Biochemist: What is the target, and where does the binder sit?

Structural biologist: It is the Fe-S cluster assembly protein HesB from Angustibacter, possibly just one domain of it. The site spans several strands, with neighbouring loops and part of a helix, and the design is a 93-residue minibinder. Nothing here is measured in a lab: the structures are predicted, and each effect is judged by how a model rates the interface.

Biochemist: These are the sequences.

Target: MLTLTDQAVDVVRGLTQSPQAPEHAGLRLAPGGEGLELSVVSDPMPGDDVIDNEGVRVFVEPQASQLLEEQTLDASVTDGQVSFFLAGPAAQ

Starting binder: RIRIREKIEEARERGRFAPVLVPVDDEEELREYVEEELREYAEEEGYEIEYEDDAYIIYAVDEDGNRREVVRVSISFFEFGDILYGNISILAP

The predicted pose of the binder on its target:
Amino acid sequence: MLTLTDQAVDVVRGLTQSPQAPEHAGLRLAPGGEGLELSVVSDPMPGDDVIDNEGVRVFVEPQASQLLEEQTLDASVTDGQVSFFLAGPAAQ
Amino acid sequence: RIRIREKIEEARERGRFAPVLVPVDDEEELREYVEEELREYAEEEGYEIEYEDDAYIIYAVDEDGNRREVVRVSISFFEFGDILYGNISILAP
């Protein structure tokens, strides 16, 4: 299961819980090529795994869950740019 | 202001994926900037770069001509809350 650092939770909260954001918004993680594609979406797609940390939501497309198993998502903000990082053992 | 080369090195050091989300006004301007940065990075390191299937793939090449993928970068765009975001996906296998 994907784990988020405290900083990643804070960053996702800022992206998804602004005054302009829909009430069910979350960060969506999906496969893109052989990597990971991120987007901010209003709702999960049917079948997405939902990670909910006290209202901060991350949606994981089912095909991405193997890539994200035992991984940790970290984040930082520099000059208004959000960067995410994955760390952890290689997926089996 | 996007520091693409720093993000590549962070991805290679810290983890396998380093997606970057940045608000943009102009998609083509971001694409041109990222491409220029990737080509310059590859040139300085002596790597080869290819563009295929909407992704830049950078290879290290040894003396025998064997290639090893070092990083893969793709760009996509989406709108959320009336803001256009560029998603720069960096994968360091």

Each mutant is compared with the incumbent, the best design so far. What does proline 19 to phenylalanine do?

Structural biologist: Pro19, in the binder's first strand, rests on target Leu38 and Phe84 and shares a backbone hydrogen bond with the latter. The mutant scores far above the starting design and becomes the incumbent. Phe19 keeps those contacts and adds target Leu36, Glu37 and Leu86. Its ring probably fills a hydrophobic patch that proline only partly covers, and phenylalanine also suits a strand better.

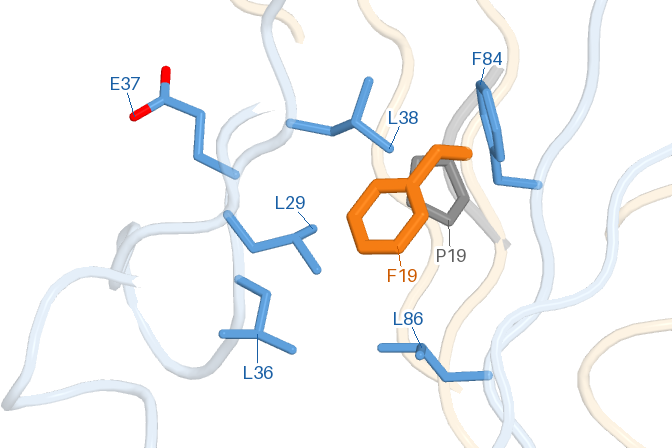
Proline 19 to phenylalanine near target Leu36, Leu38, Phe84 and Leu86, with the old side chain gray, the new one orange and target residues blue. Each close-up shows one of several predicted models, with close polar atoms joined by dashes; the text counts only contacts that most of the models share.

Biochemist: What about phenylalanine 19 to histidine, together with leucine 91 to phenylalanine?

Structural biologist: Phe19 covers that patch, while Leu91, in the binder's fifth strand, leans on target Glu34. The pair scores below the incumbent. His19 keeps the backbone bond but packs only against target Leu38, and Phe91 merely grazes Glu34. A smaller, polar ring plausibly suits the patch less well, though either replacement could be responsible.

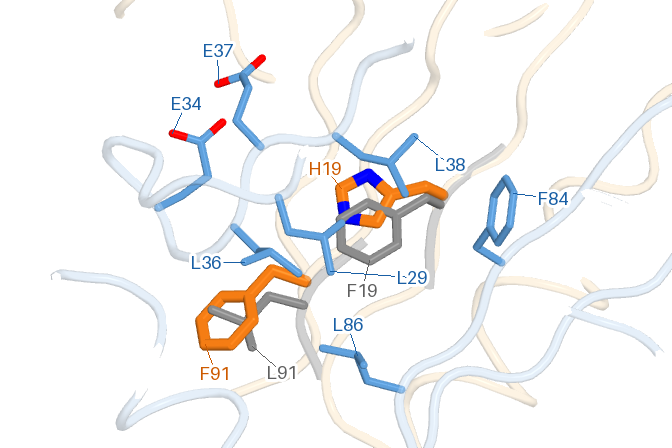
Phenylalanine 19 to histidine and leucine 91 to phenylalanine, with target Glu34, Leu36, Leu38 and Phe84.

Biochemist: And asparagine 87 to tyrosine?

Structural biologist: Asn87, also in the fifth strand, lies against target Leu38. This mutant scores far below the incumbent. The model cannot place it with confidence, so there are no new contacts to read. A large, rigid ring may simply not fit there.

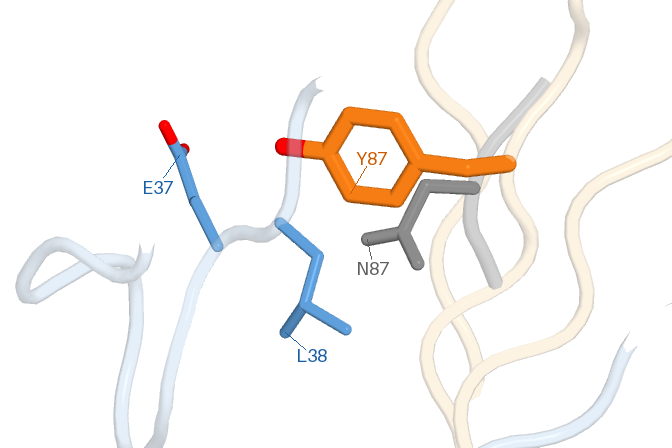
Asparagine 87 to tyrosine beside target Glu37 and Leu38.

Biochemist: How does leucine 21 to glutamine fare?

Structural biologist: Leu21, in the binder's first strand, touches target Leu15 and Leu38 and makes a backbone hydrogen bond with Val82. Glutamine scores far below leucine, and no reliable arrangement emerges. Burying an amide among leucines would probably cost it its water without supplying hydrogen-bond partners.

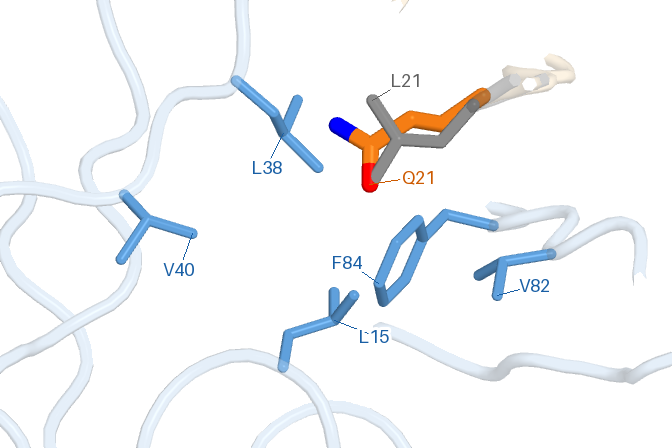
Leucine 21 to glutamine among target Leu15, Leu38, Val82 and Phe84.

Biochemist: Suppose it is leucine 21 to arginine instead?

Structural biologist: That gives up the same leucine against target Leu15 and Leu38, and it too scores far below the incumbent. Again the docking is uncertain. A long, charged side chain is presumably hard to accommodate in such oily surroundings.

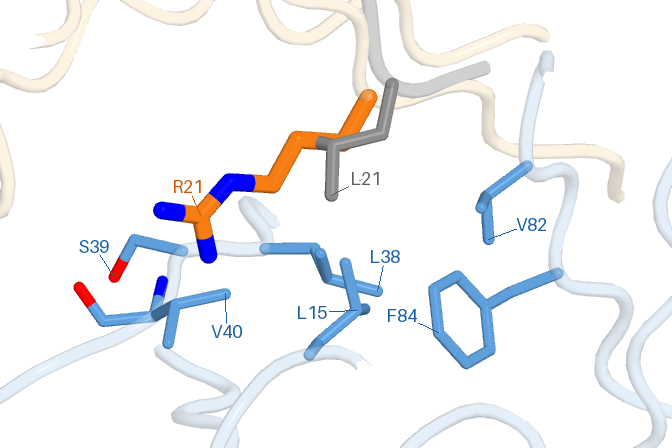
Leucine 21 to arginine, overlaid on the earlier design's pose, with target Leu15, Leu38 and Val82.

Biochemist: What of arginine 1 to lysine with phenylalanine 80 to glutamine?

Structural biologist: Arg1, at the binder's tip, only brushes target Gln81. Phe80, in the fourth strand, nestles among target Thr16, Pro22, Ala25, Val40 and Val41. Together the replacements score far below the incumbent, leaving no trustworthy complex. I suspect the loss of the ring from that largely nonpolar pocket, but this mutant cannot separate the two changes.

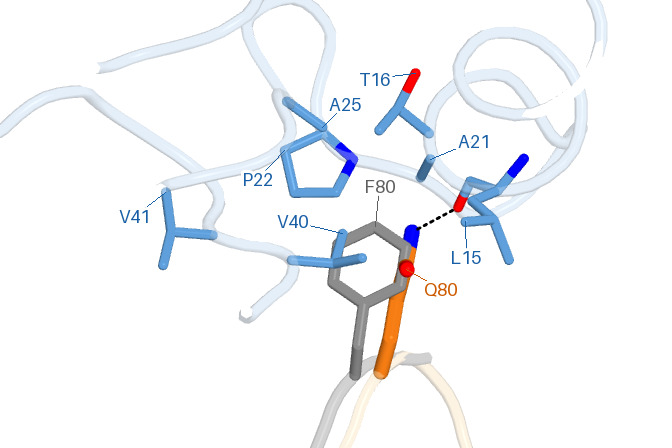
Phenylalanine 80 to glutamine near target Thr16, Pro22, Ala25, Val40 and Val41.

Biochemist: And glutamate 79 to aspartate, combined with phenylalanine 80 to proline?

Structural biologist: The binder's Glu79 hardly reaches target Val40, while Phe80 occupies the pocket just described. Here the design scores far below the incumbent, and its position on the target is unresolved. Proline could both empty the pocket and distort the strand, although the aspartate may contribute.

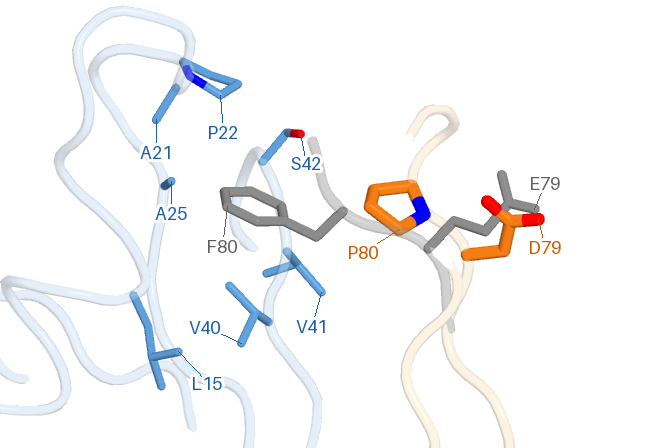
Phenylalanine 80 to proline and glutamate 79 to aspartate, superimposed on the earlier design's pose, near target Pro22, Val40 and Val41.

Biochemist: What happens with phenylalanine 19 to tryptophan plus serine 89 to proline?

Structural biologist: Phe19 sits on the patch around target Leu38 and Phe84, and Ser89, in the binder's fifth strand, hydrogen-bonds to the backbone of target Leu36. The combination scores below the incumbent. Trp19 covers much the same patch, reaches target Leu29 and makes its own bond to the Leu36 backbone. Pro89 loses serine's bond and just skims target Glu37. The proline may outweigh a reasonable tryptophan, but neither is tested alone.

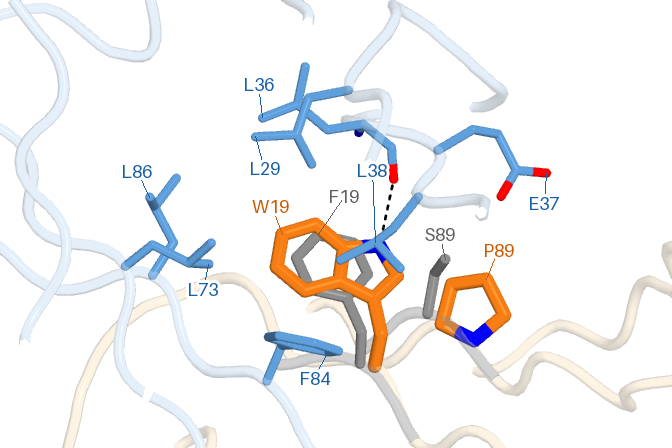
Phenylalanine 19 to tryptophan and serine 89 to proline, with target Leu29, Leu36, Glu37 and Phe84.

Biochemist: How about phenylalanine 78 to leucine?

Structural biologist: Phe78, in the binder's fourth strand, lies over target Ser39 and Val40. Leucine scores far below it. Leu78 has only a glancing contact with target Leu38. The binder's Phe80 also loses target Ala25 and Val41, though it gains Ala21, and its Ser76 loses a hydrogen bond to target Glu37. The broad ring seems to seat this whole strand, which hydrophobicity alone does not achieve.

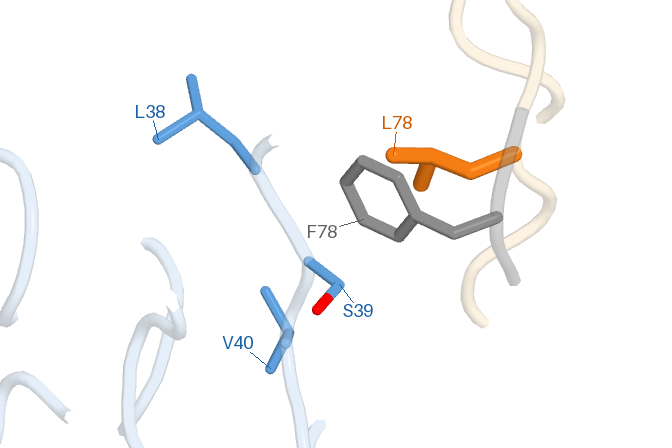
Phenylalanine 78 to leucine beside target Leu38, Ser39 and Val40.

Biochemist: Does alanine 18 to valine matter?

Structural biologist: Ala18, in the binder's first strand, touches target Phe85. The mutant scores about level with the incumbent, which stays. Val18 meets the same ring and finds no new partner, so the extra carbons appear to be tolerated without adding much.

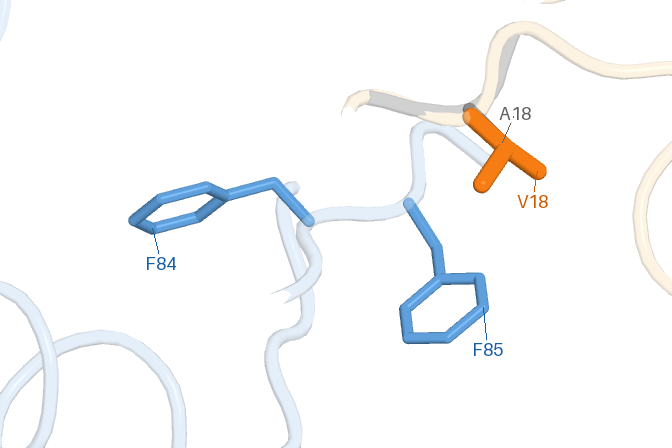
Alanine 18 to valine next to target Phe84 and Phe85.

Biochemist: What about alanine 55 to valine with glycine 81 to valine?

Structural biologist: Neither Ala55, in the binder's third strand, nor Gly81, in a loop, has a steady target contact. This mutant scores above the incumbent and takes its place, so both valines are carried forward. Val55 reaches target Gly33, and Val81 meets target Gln20 and Ala21. They probably extend the packing onto two target loops, though the credit cannot be divided.

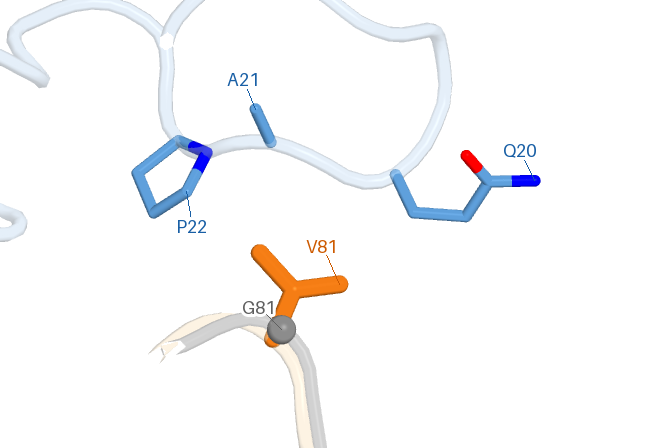
Glycine 81 to valine near target Gln20, Ala21 and Pro22.

Biochemist: And phenylalanine 80 to isoleucine?

Structural biologist: The binder's Phe80 now touches target Thr16, Ala21, Pro22, Ala25, Val40 and Val41. With isoleucine, the design scores far below the incumbent. Ile80 retains only Ala21 and Val40. This replacement comes alone and stays hydrophobic, which suggests that the pocket needs the ring's size and shape.

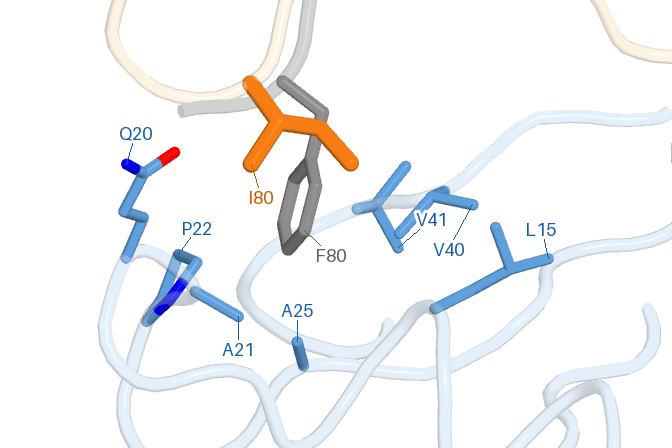
Phenylalanine 80 to isoleucine among target Ala21, Pro22, Ala25, Val40 and Val41.

Biochemist: What does phenylalanine 17 to arginine do?

Structural biologist: Phe17, in the binder's first strand, contacts target Gly35, Leu36 and Leu86, with a backbone hydrogen bond to Leu86. Arginine scores above it, giving a new incumbent. Arg17 keeps both leucines and the backbone bond, and forms a salt bridge with target Glu34, while the binder's Arg72 loses its own bridge to that glutamate. Arginine likely suits this border because its aliphatic stem can cover the leucines while its tip reaches the acid.

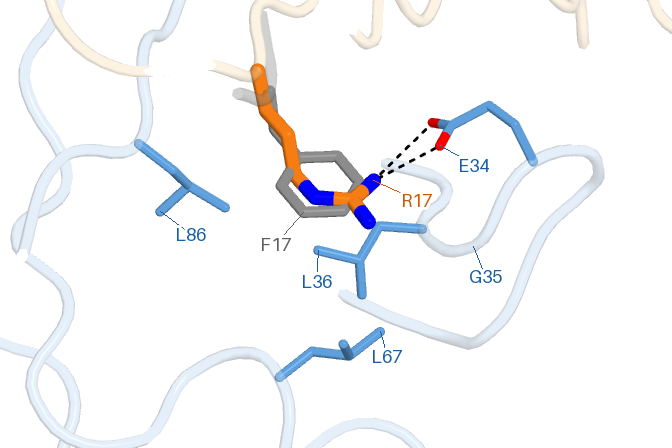
Phenylalanine 17 to arginine with target Glu34, Gly35, Leu36 and Leu86.

Biochemist: And glutamate 43 to arginine?

Structural biologist: Glu43, in the binder's second helix, has no lasting contact with the target. The two versions score about the same, so glutamate stays. Arg43 finds no partner either, and the charge reversal is probably too remote to matter.

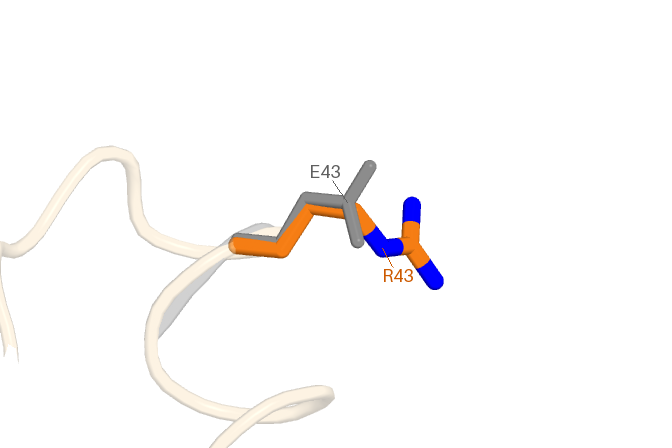
Glutamate 43 to arginine, with no target residue close enough to draw.

Biochemist: How does arginine 14 to methionine compare?

Structural biologist: Arg14, in the binder's first helix, forms a salt bridge with target Asp74 and lies against target Phe85. The mutant scores below the incumbent. Met14 preserves the contact with the ring but cannot pair with the aspartate, so the charge appears to be useful here.

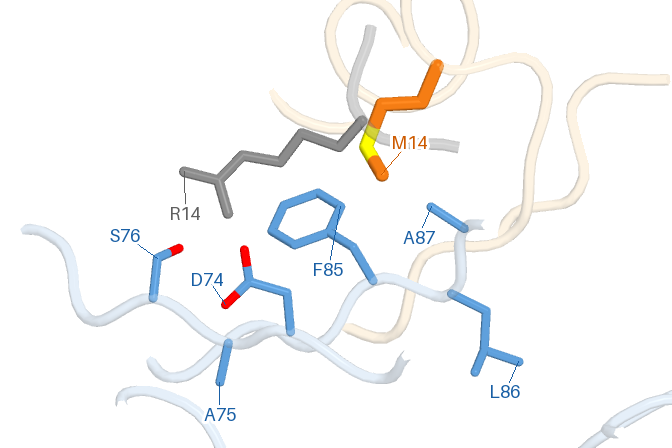
Arginine 14 to methionine near target Asp74 and Phe85.

Biochemist: What about asparagine 87 to methionine?

Structural biologist: The binder's Asn87 still rests on target Leu38. Methionine scores roughly even with it and is not kept. Met87 touches the same leucine, with some reshuffling of nearby contacts. A flexible chain can perhaps adapt to a space that tyrosine's ring cannot.

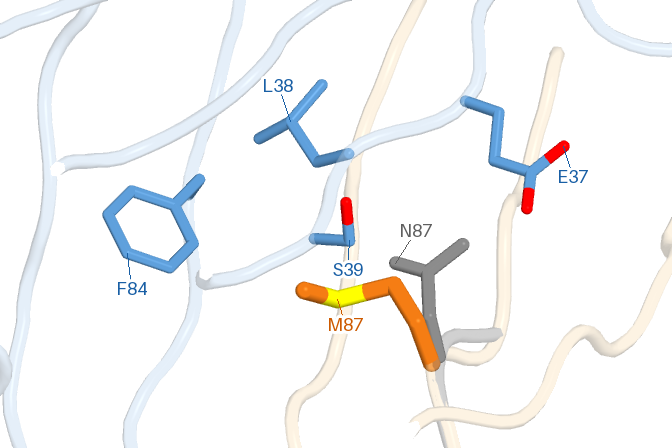
Asparagine 87 to methionine beside target Glu37, Leu38 and Ser39.

Biochemist: And tyrosine 33 to isoleucine with glutamate 52 to arginine?

Structural biologist: Tyr33 is in the binder's second helix and Glu52 in its second strand, and neither engages the target steadily. The pair scores on a par with the incumbent, which remains. The new side chains also stay clear of the target, probably explaining the indifference.

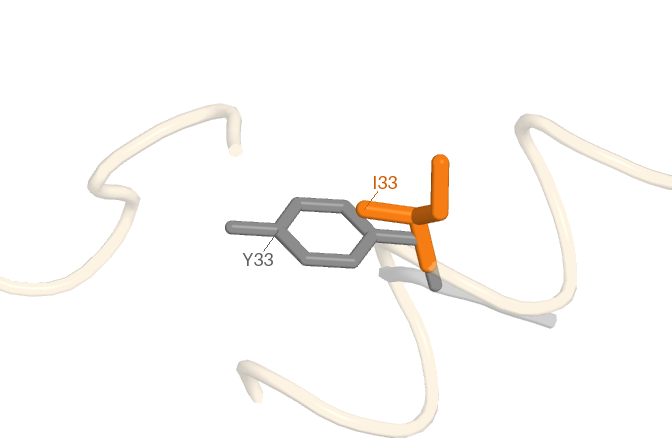
Tyrosine 33 to isoleucine, with no target residue near enough to appear.

Biochemist: What comes of leucine 21 to methionine?

Structural biologist: In the incumbent, Leu21 contacts target Leu38 and Phe84 and holds its backbone bond to Val82. This replacement scores below it. Met21 keeps the bond but shifts to target Leu15 and Val40. The setback is milder than with glutamine or arginine, suggesting that nonpolar character matters most and leucine's branched shape refines the fit.

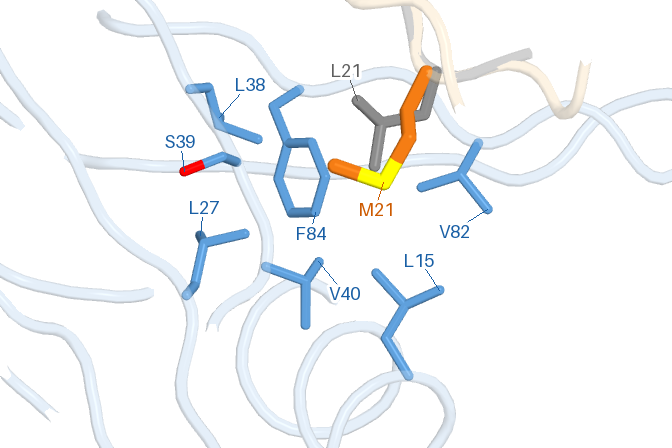
Leucine 21 to methionine among target Leu15, Leu38, Val40 and Phe84.

Biochemist: And alanine 18 to phenylalanine?

Structural biologist: The binder's Ala18 sits against target Phe85. Phenylalanine scores far below alanine, and the model settles on no dependable placement. Since valine is tolerated, the likely trouble is bulk, with a ring crowding the paired strands.

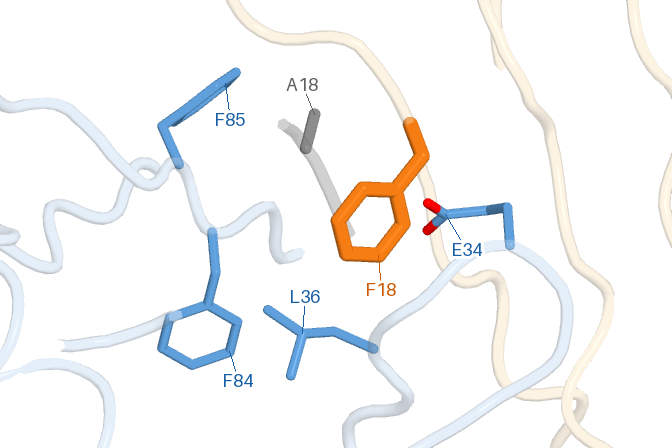
Alanine 18 to phenylalanine, laid over the earlier design's pose, near target Phe84 and Phe85.

Biochemist: Which design comes out best overall?

Structural biologist: The one carrying proline 19 to phenylalanine, phenylalanine 17 to arginine, alanine 55 to valine and glycine 81 to valine. It scores far above the start and its interface is confidently predicted, though whether it really binds is unknown.

Final binder: RIRIREKIEEARERGRRAFVLVPVDDEEELREYVEEELREYAEEEGYEIEYEDDVYIIYAVDEDGNRREVVRVSISFFEFVDILYGNISILAP

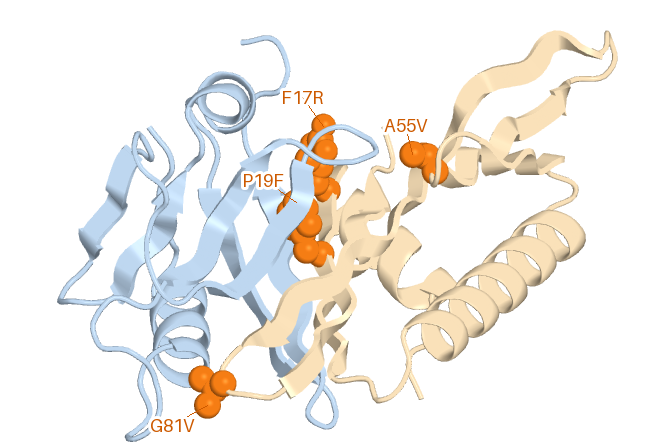
The whole final complex, with the target pale blue, the binder pale orange and the side chains that differ from the start as orange spheres.

Biochemist: So what does this target want from a binder?

Structural biologist: The predictions favor a strand that pairs with the backbone of target Val82, Phe84 and Leu86. On that strand, they favor phenylalanine at binder position 19 for the hydrophobic patch, leucine at 21 and something small at 18. The binder's Phe78 and Phe80 provide another anchor around target Val40, and both seem to need their rings.

Around that core, the predictions favor arginines at binder positions 14 and 17, facing target Asp74 and Glu34, and valines at 55 and 81, supported only as a pair. They argue against polar or charged side chains at 21, bulky rings at 18 or 87, and smaller aliphatic substitutes at 78 or 80. Prolines at 80 and 89 are suspect, though each comes with another replacement, and the changes tried at 33, 43 and 52, away from the interface, offer no predicted gain.